Tuning a nanobody against a bacterial TfoX N-terminal domain

The surface this nanobody covers is built mostly from strands and loops, with methionines and aromatic rings lying among charged side chains. It belongs to a bacterial TfoX N-terminal domain-containing protein, and the sequence used here may be just one domain of it.

Target sequence: MAYDEGLEVRIEEALAGREVTKKQMFGGLCFLDRGNMLCGIVKDGRLMLRVGKEAYESVLARPQVVKMDFTGKPMTGLVYIEPAGFEEDRDLKAWLELGLAFTGSLPDK

Starting nanobody: QLQLVESGGGLVQAGGSMRLSCAASRNIDDYITGWHRQAPGKQRELVAKIVFLLEEYADSVKGRFTISRDNTKNTVYLQMNSLKVEDTAVYYCAAKDLLTRETYWGQGTQVTVSS

The predicted pose of the binder on its target:
């Protein structure tokens, strides 16, 4: 199983009416806001969320948020959110709106 | 266990171009991948990294280097343009498993830029 299909449906519903596309990636699924990566589902159930450089440090301070790093260097502007952080649909939607605030500032791709 | 093998290094004149390849022994979908380099007497430094659709670069190489990934070939590339003498280093491929968080390194490939 490449990704959590239940979470896919929850994200689709939270993003209804927006210009969002999906791209299957080996091991997961990415959602694109006007061609810009917004979020992704990894197969262990975590939500990958793009929050941008300006929001990064404040988002990292929130519970259930995990830094993505590579050899001690962060993937700046990109975080994991543990499943406990979006058990409720309202919390999932709030996370997605945070990501959309960033991707909404980006040009169409 | 993931094995990474770099290739494409060698001698090149300043201003020239070179492409490095990093072949992975298996599927790399669930990995952050990237390139580091280490010049003689210096600390190893991150050059570029890529996960999903996102690329990040060291300031010293922005606009000159491009990282890319071909998941069908389990291969990571580093296209290096407008090479400078200070780009001379051993270049290492690295991959970090997104699930286990283990990091794997290649053996390195030498890039020498002559003036």
């Amino acid at each position: 199983m490449a990704y959590d299909e239940g979470l896919e449906v929850r994200i689709e519903e939270a993003l209804a009416g927006r210009e969002v596309t999906k791209k299957q990636m080996f091991g997961g699924l990415c959602f694109l806001d006007r061609g810009n990566m917004l979020c992704g589902i990894v197969k262990d159930g975590r939500l990958m969320l793009r929050v941008g450089k300006e929001a990064y440090e404040s988002v990292l301070a929130r519970p259930q948020v995990v830094k993505m790093d590579f050899t001690g260097k962060p993937m700046t502007g990109l975080v994991y959110i543990e499943p406990a952080g979006f058990e409720e649909d309202r919390d999932l939607k709030a996370w997605l709106e945070l990501g959309l605030a960033f991707t909404g500032s980006l040009p169409d791709k | 266990q993931l094995q990474l093998v770099e290739s494409g290094g060698g001698l090149v004149q300043a201003g020239g171009s070179m492409r490095l390849s990093c072949a992975a022994s298996r599927n790399i979908d669930d990995y952050i991948t990237g390139w580091h380099r280490q010049a003689p007497g210096k600390q190893r430094e991150l050059v570029a990294k890529i996960v999903f659709l996102l690329e990040e670069y060291a300031d010293s190489v922005k606009g000159r280097f491009t990282i890319s990934r071909d998941n069908t070939k389990n291969t990571v590339y580093l296209q290096m343009n407008s090479l400078k003498v200070e780009d001379t280093a051993v270049y290492y491929c690295a991959a970090k498993d997104l699930l286990t968080r283990e990091t794997y390194w290649g053996q390195g490939t030498q890039v020498t830029v002559s003036s």

All structures and outcomes here are computed, so each verdict on binding is a prediction from a modeled interface, with no measurement behind it. Residues are numbered sequentially along each chain, without an antibody numbering scheme.

In the starting model, binder residues I32, H36, L46, K49, A94 and K96 gather around the target's loop residue F70. The binder's three variable loops cover neighboring ground: CDR1 reaches target F26 and K43, CDR2 lies against target M25, M37 and M75, and CDR3 meets target D44, R46 and D69. Each variant is made from the current lead, the best binder design so far, and compared with it.

Q: What does L99A, in CDR3, do to the starting design?

A: Predicted affinity stays about the same. The leucine rests against target D44, while alanine makes no consistent contact, and binder N71 also leaves target F26. These contacts seem to be worth little, and the starting design remains the current lead.

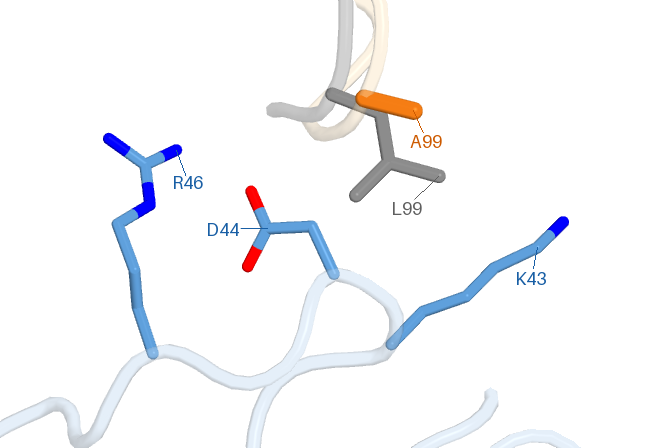
L99A near target K43, D44 and R46, with the old side chain in gray, the new one in orange and target residues in blue. Dashes in these pictures mark polar contacts in a single prediction; a bond that most other predictions lack is treated as absent in the text.

Q: What about L99Y at the same position?

A: This variant is expected to be a stronger binder and becomes the current lead. Tyrosine keeps the contact with target D44, extends to V42 and K43, and hydrogen bonds to the target backbone at F26 and K43. In this pose, a long ring with a polar tip probably reaches partners that leucine cannot.

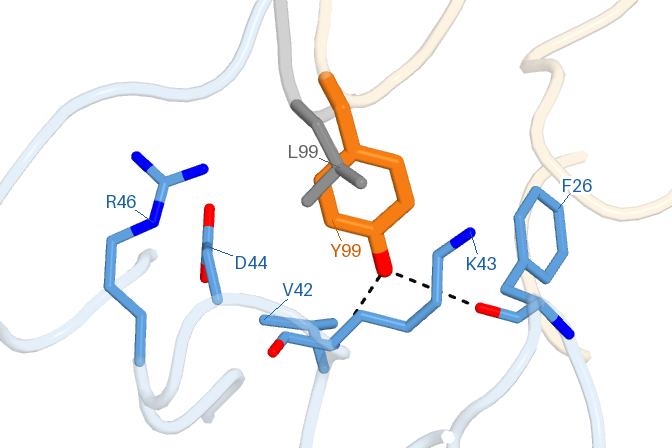
L99Y with target F26, V42, K43, D44 and R46.

Q: How does the CDR3 pair L98M/Y99H fare?

A: It comes out behind in the prediction and is dropped. Histidine touches only target D44, giving up the tyrosine's backbone hydrogen bonds and wider packing. Binder position 98 trades contact with target F26 for a backbone hydrogen bond to target R46. The shorter reach at 99 is a plausible cause, but the two substitutions cannot be judged separately.

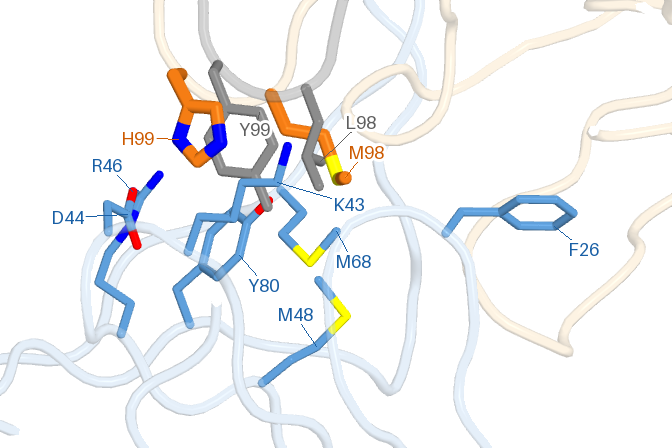
L98M/Y99H among target F26, K43, D44, R46, M48, M68 and Y80.

Q: What happens with L53D/R101Y, which changes CDR2 and CDR3 together?

A: Predicted affinity increases, and both substitutions enter the current lead. Binder L53 lies against target K23, M25, L32 and M37, whereas aspartate forms a salt bridge with target R50. At binder position 101, an arginine that only grazes target D69 becomes a tyrosine resting against target Y80.

The nanobody also shifts on the surface. Its D29 gains a salt bridge with target K23, and its D30 leaves a salt bridge with target K43 to sit against target M25. The new charge pairs may favor this arrangement, though this variant alone cannot divide the credit.

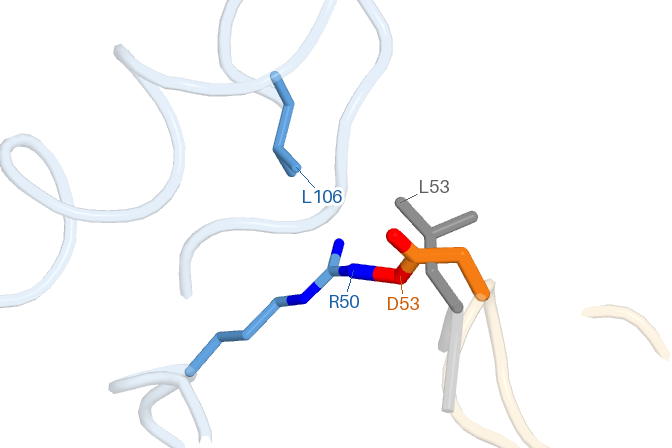
L53D with target R50 and L106, the old binder laid onto the new pose.

Q: What is the effect of I32F/K96Y, placing aromatic rings in CDR1 and CDR3?

A: Predicted affinity decreases sharply, so the current lead stays. Phenylalanine retains the isoleucine's contacts with target M68, F70 and M75 and adds L78. Tyrosine still touches target F70 but loses the lysine's salt bridge and backbone hydrogen bond to target D69. Losing that polar anchor could be the cost, as could crowding around F70.

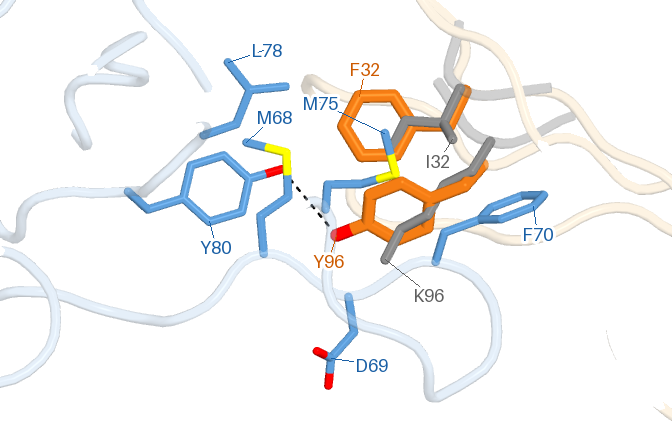
I32F/K96Y beside target M68, D69, F70, M75, L78 and Y80.

Q: What if D53L returns leucine to CDR2 while binder Y101 stays?

A: The variant is expected to be a far weaker binder, and D53 is kept. The salt bridge with target R50 disappears, and leucine goes back to target M25, L32 and M37. The pose shifts too: binder D29 loses target K23, and binder D30 pairs with target K43 again. This single substitution shows that the aspartate matters, probably because its link to R50 sets how the whole nanobody sits.

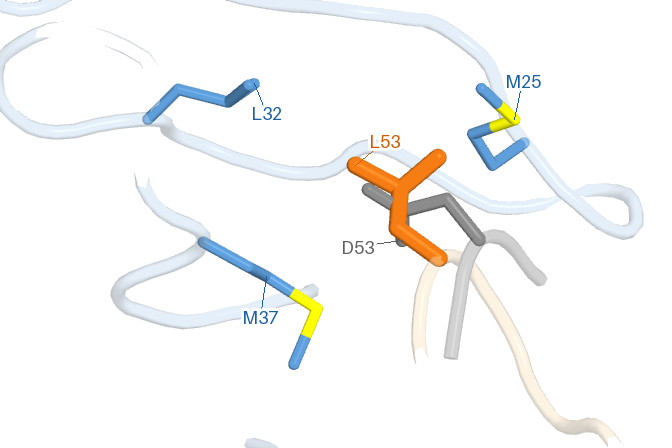
D53L with target M25, L32 and M37, the old binder laid onto the new pose.

Q: How does R26S/Y99L, in CDR1 and CDR3, compare?

A: It comes out about level in the prediction and is not carried forward. Serine gives up the arginine's contact with target F26. In the shifted pose, binder Y99 lies against target M25, G27, G28, I41, V42 and M48. Leucine covers an overlapping patch, target G27, G28, C30, G40 and M48, and its backbone hydrogen bonds to that of target K43. The tyrosine now appears replaceable, although opposing effects of the two substitutions could be cancelling.

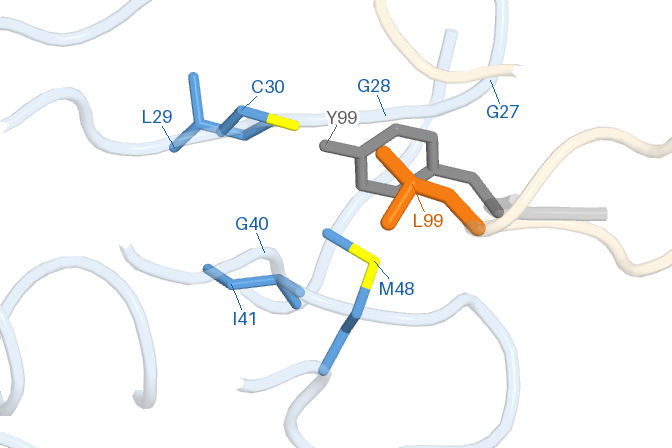
Y99L among target G27, G28, C30, G40, I41 and M48.

Q: What does F52M do in CDR2?

A: It falls behind the current lead in the prediction. Phenylalanine touches target M37 and L78, while methionine keeps only M37. A broad, rigid ring may fill this hydrophobic patch better than a flexible chain does. Binder F52 stays.

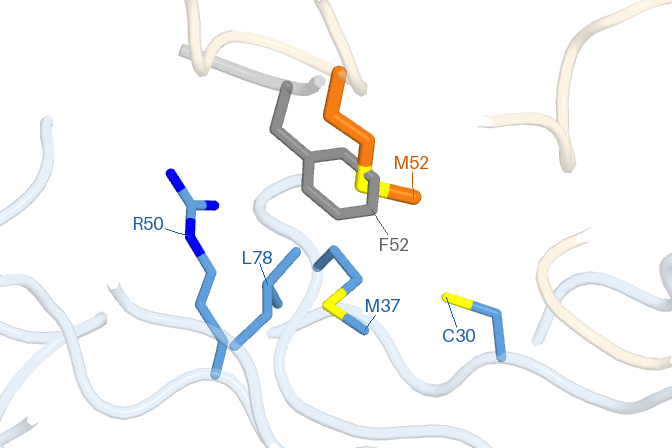
F52M with target C30, M37, R50 and L78.

Q: And Y101W, a larger ring in CDR3?

A: Predicted affinity decreases, and tyrosine is retained. Tryptophan keeps the contact with target Y80, hydrogen bonds to it, and also reaches target K43 and R46. Elsewhere, binder F52 trades target L78 for M25 and M48, and binder L54 loses target M75. The local gains do not explain the result, though the rearrangement in CDR2 might contribute.

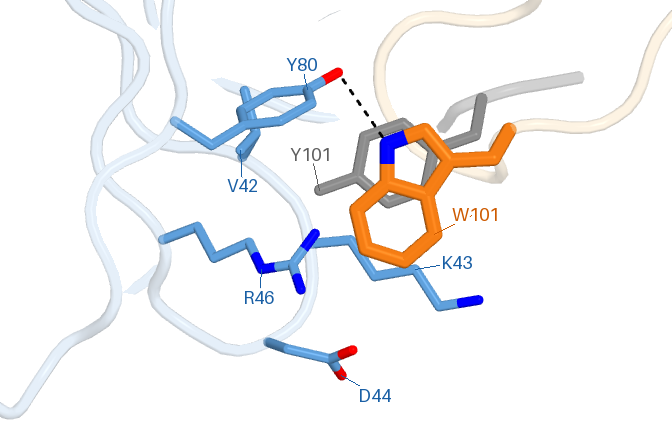
Y101W beside target V42, K43, D44, R46 and Y80.

Q: What comes of D30M/L54I, in CDR1 and CDR2?

A: The pair comes out ahead in the prediction and gives a new current lead. Methionine sits against target M25 just as the aspartate does, but offers that greasy neighbor a nonpolar partner. Isoleucine keeps the leucine's contacts with target M75 and L78 and adds R50. Either substitution could be responsible. Meanwhile, binder Y99 loses target M25, I41 and M48 and picks up K43.

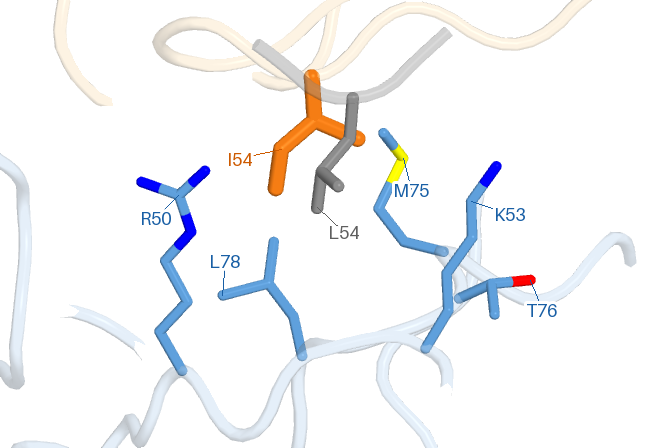
L54I with target R50, K53, M75, T76 and L78.

Q: How does R26K, exchanging one positive side chain for another in CDR1, turn out?

A: Predicted affinity is essentially unchanged, and the current lead keeps its arginine. That arginine leans on target F26, while lysine finds no lasting partner, which suggests the contact contributes little.

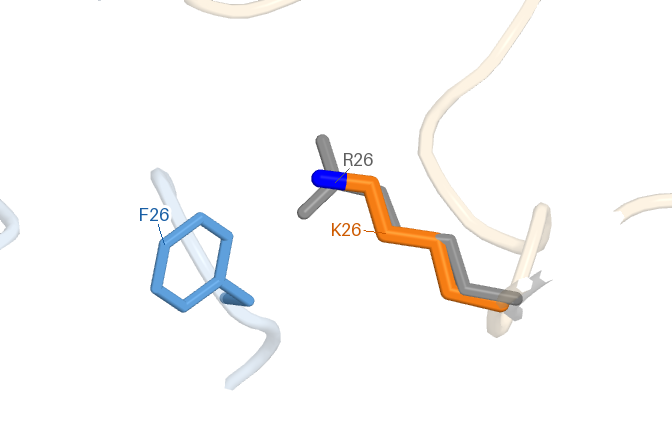
Binder substitution R26K near target F26.

Q: What follows from D53F/Y99R, in CDR2 and CDR3?

A: This variant is expected to be a much weaker binder and is set aside. In the current lead, D53 forms salt bridges with target R50 and K109, while Y99 touches target G27, V42 and K43 and hydrogen bonds to the backbone of target A2. The variant cannot be placed reliably on the target, so its contacts are unknown. Removing the aspartate fits the earlier D53L result, and an arginine near target K43 might add repulsion.

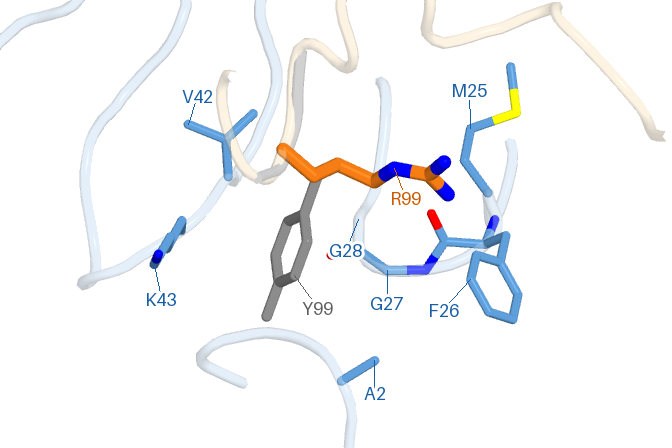
Y99R laid onto the earlier design's pose, with target A2, M25, F26, G27, G28, V42 and K43.

Q: Where does I54S/Y101W, also in CDR2 and CDR3, land?

A: It lands behind in the prediction, leaving the current lead in place. Isoleucine fits against target R50, M75 and L78, whereas serine only brushes R50 and M75. Tryptophan touches and hydrogen bonds to target Y80 but lacks the contacts that tyrosine now makes with target K43 and R46. Lost packing at binder position 54 may hurt, but Y101W is unfavorable alone in an earlier lead, so the serine's share is uncertain.

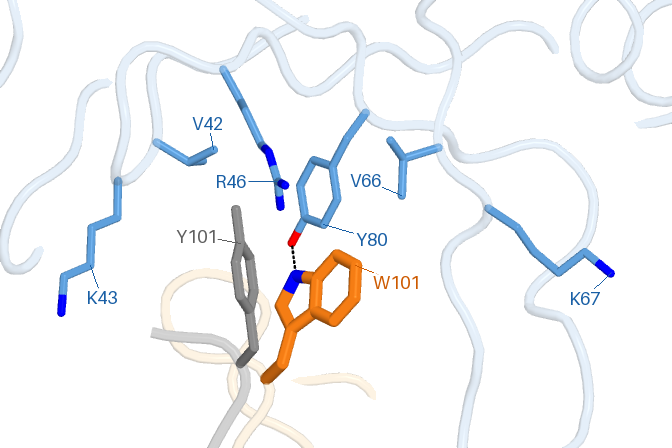
Y101W with target V42, K43, R46, V66, K67 and Y80.

Q: What if Y101R puts the original arginine back in CDR3?

A: The prediction is roughly a tie, and tyrosine stays. Tyrosine touches target K43, R46 and Y80 and hydrogen bonds to R46. Arginine also lies against R46 and Y80, and it gains a salt bridge with target D44 while bringing its positive charge close to R46. Attraction and repulsion may offset each other. The tie also supports D53 as the main source of the gain from L53D/R101Y.

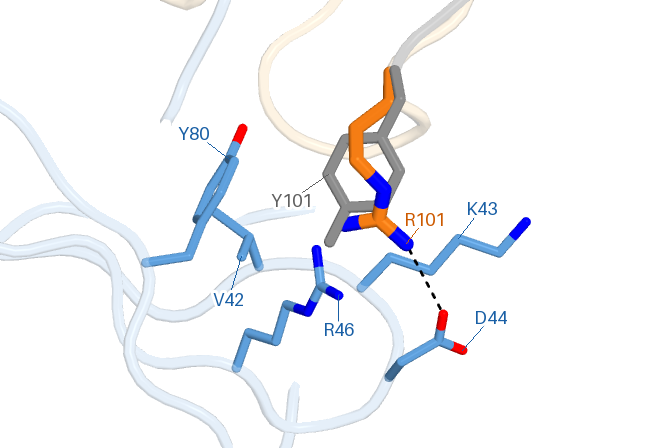
Y101R beside target V42, K43, D44, R46 and Y80.

Q: How does F52M behave now that the binder carries M30 and I54?

A: Predicted affinity decreases again, so phenylalanine remains. Here the ring touches target M37 and M48, while methionine touches target M25, C30 and M37. Methionine trails in both backgrounds despite finding different neighbors, which suggests that the ring's shape matters more than any one contact.

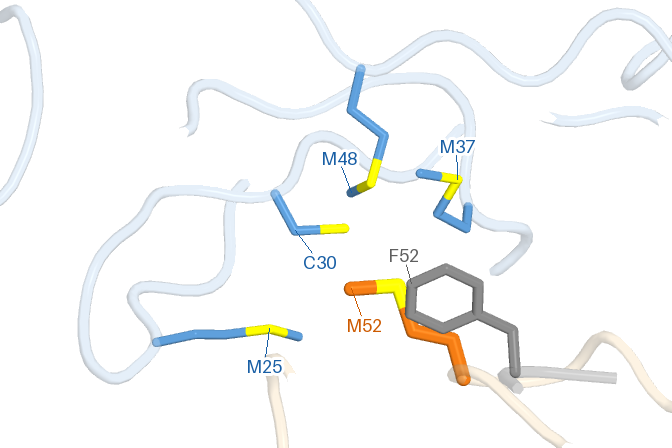
F52M among target M25, C30, M37 and M48.

Q: What does Y99A, trimming this CDR3 side chain to a methyl group, do?

A: It is expected to be a stronger binder and becomes the current lead. Alanine loses the tyrosine's hydrogen bond to the backbone of target A2 but still touches target G27 and V42. Its own backbone now hydrogen bonds to that of target K43, and binder Y101 gains a hydrogen bond to the K43 backbone too.

A small residue may let CDR3 settle closer to this strand. Leucine makes the same backbone bond in R26S/Y99L without a gain, so that bond alone is probably not the explanation. Tyrosine outranks alanine in the starting design, so the preference here seems to depend on the pose and the other substitutions.

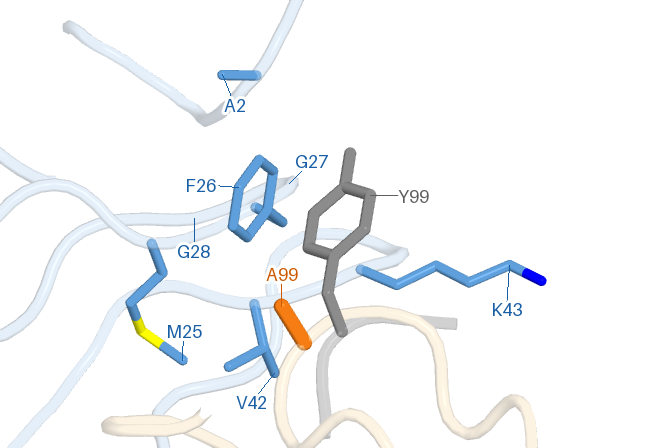
Y99A with target A2, M25, F26, G27, G28, V42 and K43.

The best design overall carries D30M/L53D/L54I/L99A/R101Y relative to the start. It comes out far ahead of the start in the prediction, and its interface is modeled with confidence.

Final nanobody: QLQLVESGGGLVQAGGSMRLSCAASRNIDMYITGWHRQAPGKQRELVAKIVFDIEEYADSVKGRFTISRDNTKNTVYLQMNSLKVEDTAVYYCAAKDLATYETYWGQGTQVTVSS

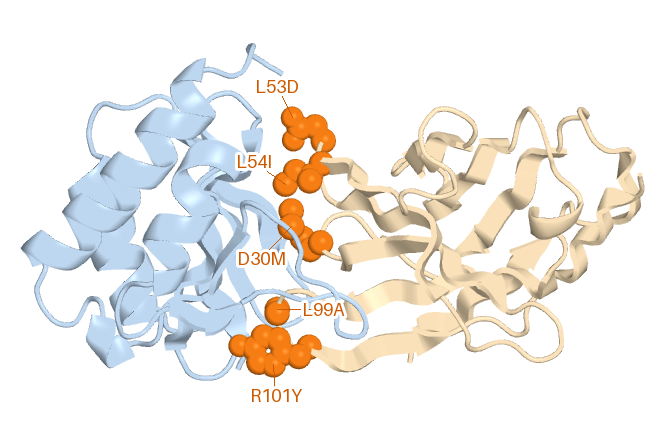
The whole final complex, with the target in pale blue, the binder in pale orange and the side chains that differ from the start as orange spheres.

So what does this target want from a binder? The favored models keep target F70 and M75 enclosed by binder residues including I32, H36, L46, K49, V51 and A94, with binder K96 paired to target D69. Most of these positions are untested by substitution. The clearest preference is for aspartate at binder position 53, facing target R50, next to a phenylalanine at 52 that covers the hydrophobic patch around target M37. The predictions also favor nonpolar M30 and I54 as a pair, set against target M25 and target M75 and L78 respectively.

In CDR3, the predictions for the final pose favor a small residue at binder position 99, with its backbone bonded to target K43. Binder position 101 accepts tyrosine or arginine, and position 26 appears tolerant. They argue against a hydrophobic residue at 53, methionine at 52, tryptophan at 101, and aromatic rings at 32 and 96 together. They also suggest revisiting side chains whenever the pose moves, since the best choice in one arrangement can be second best in another.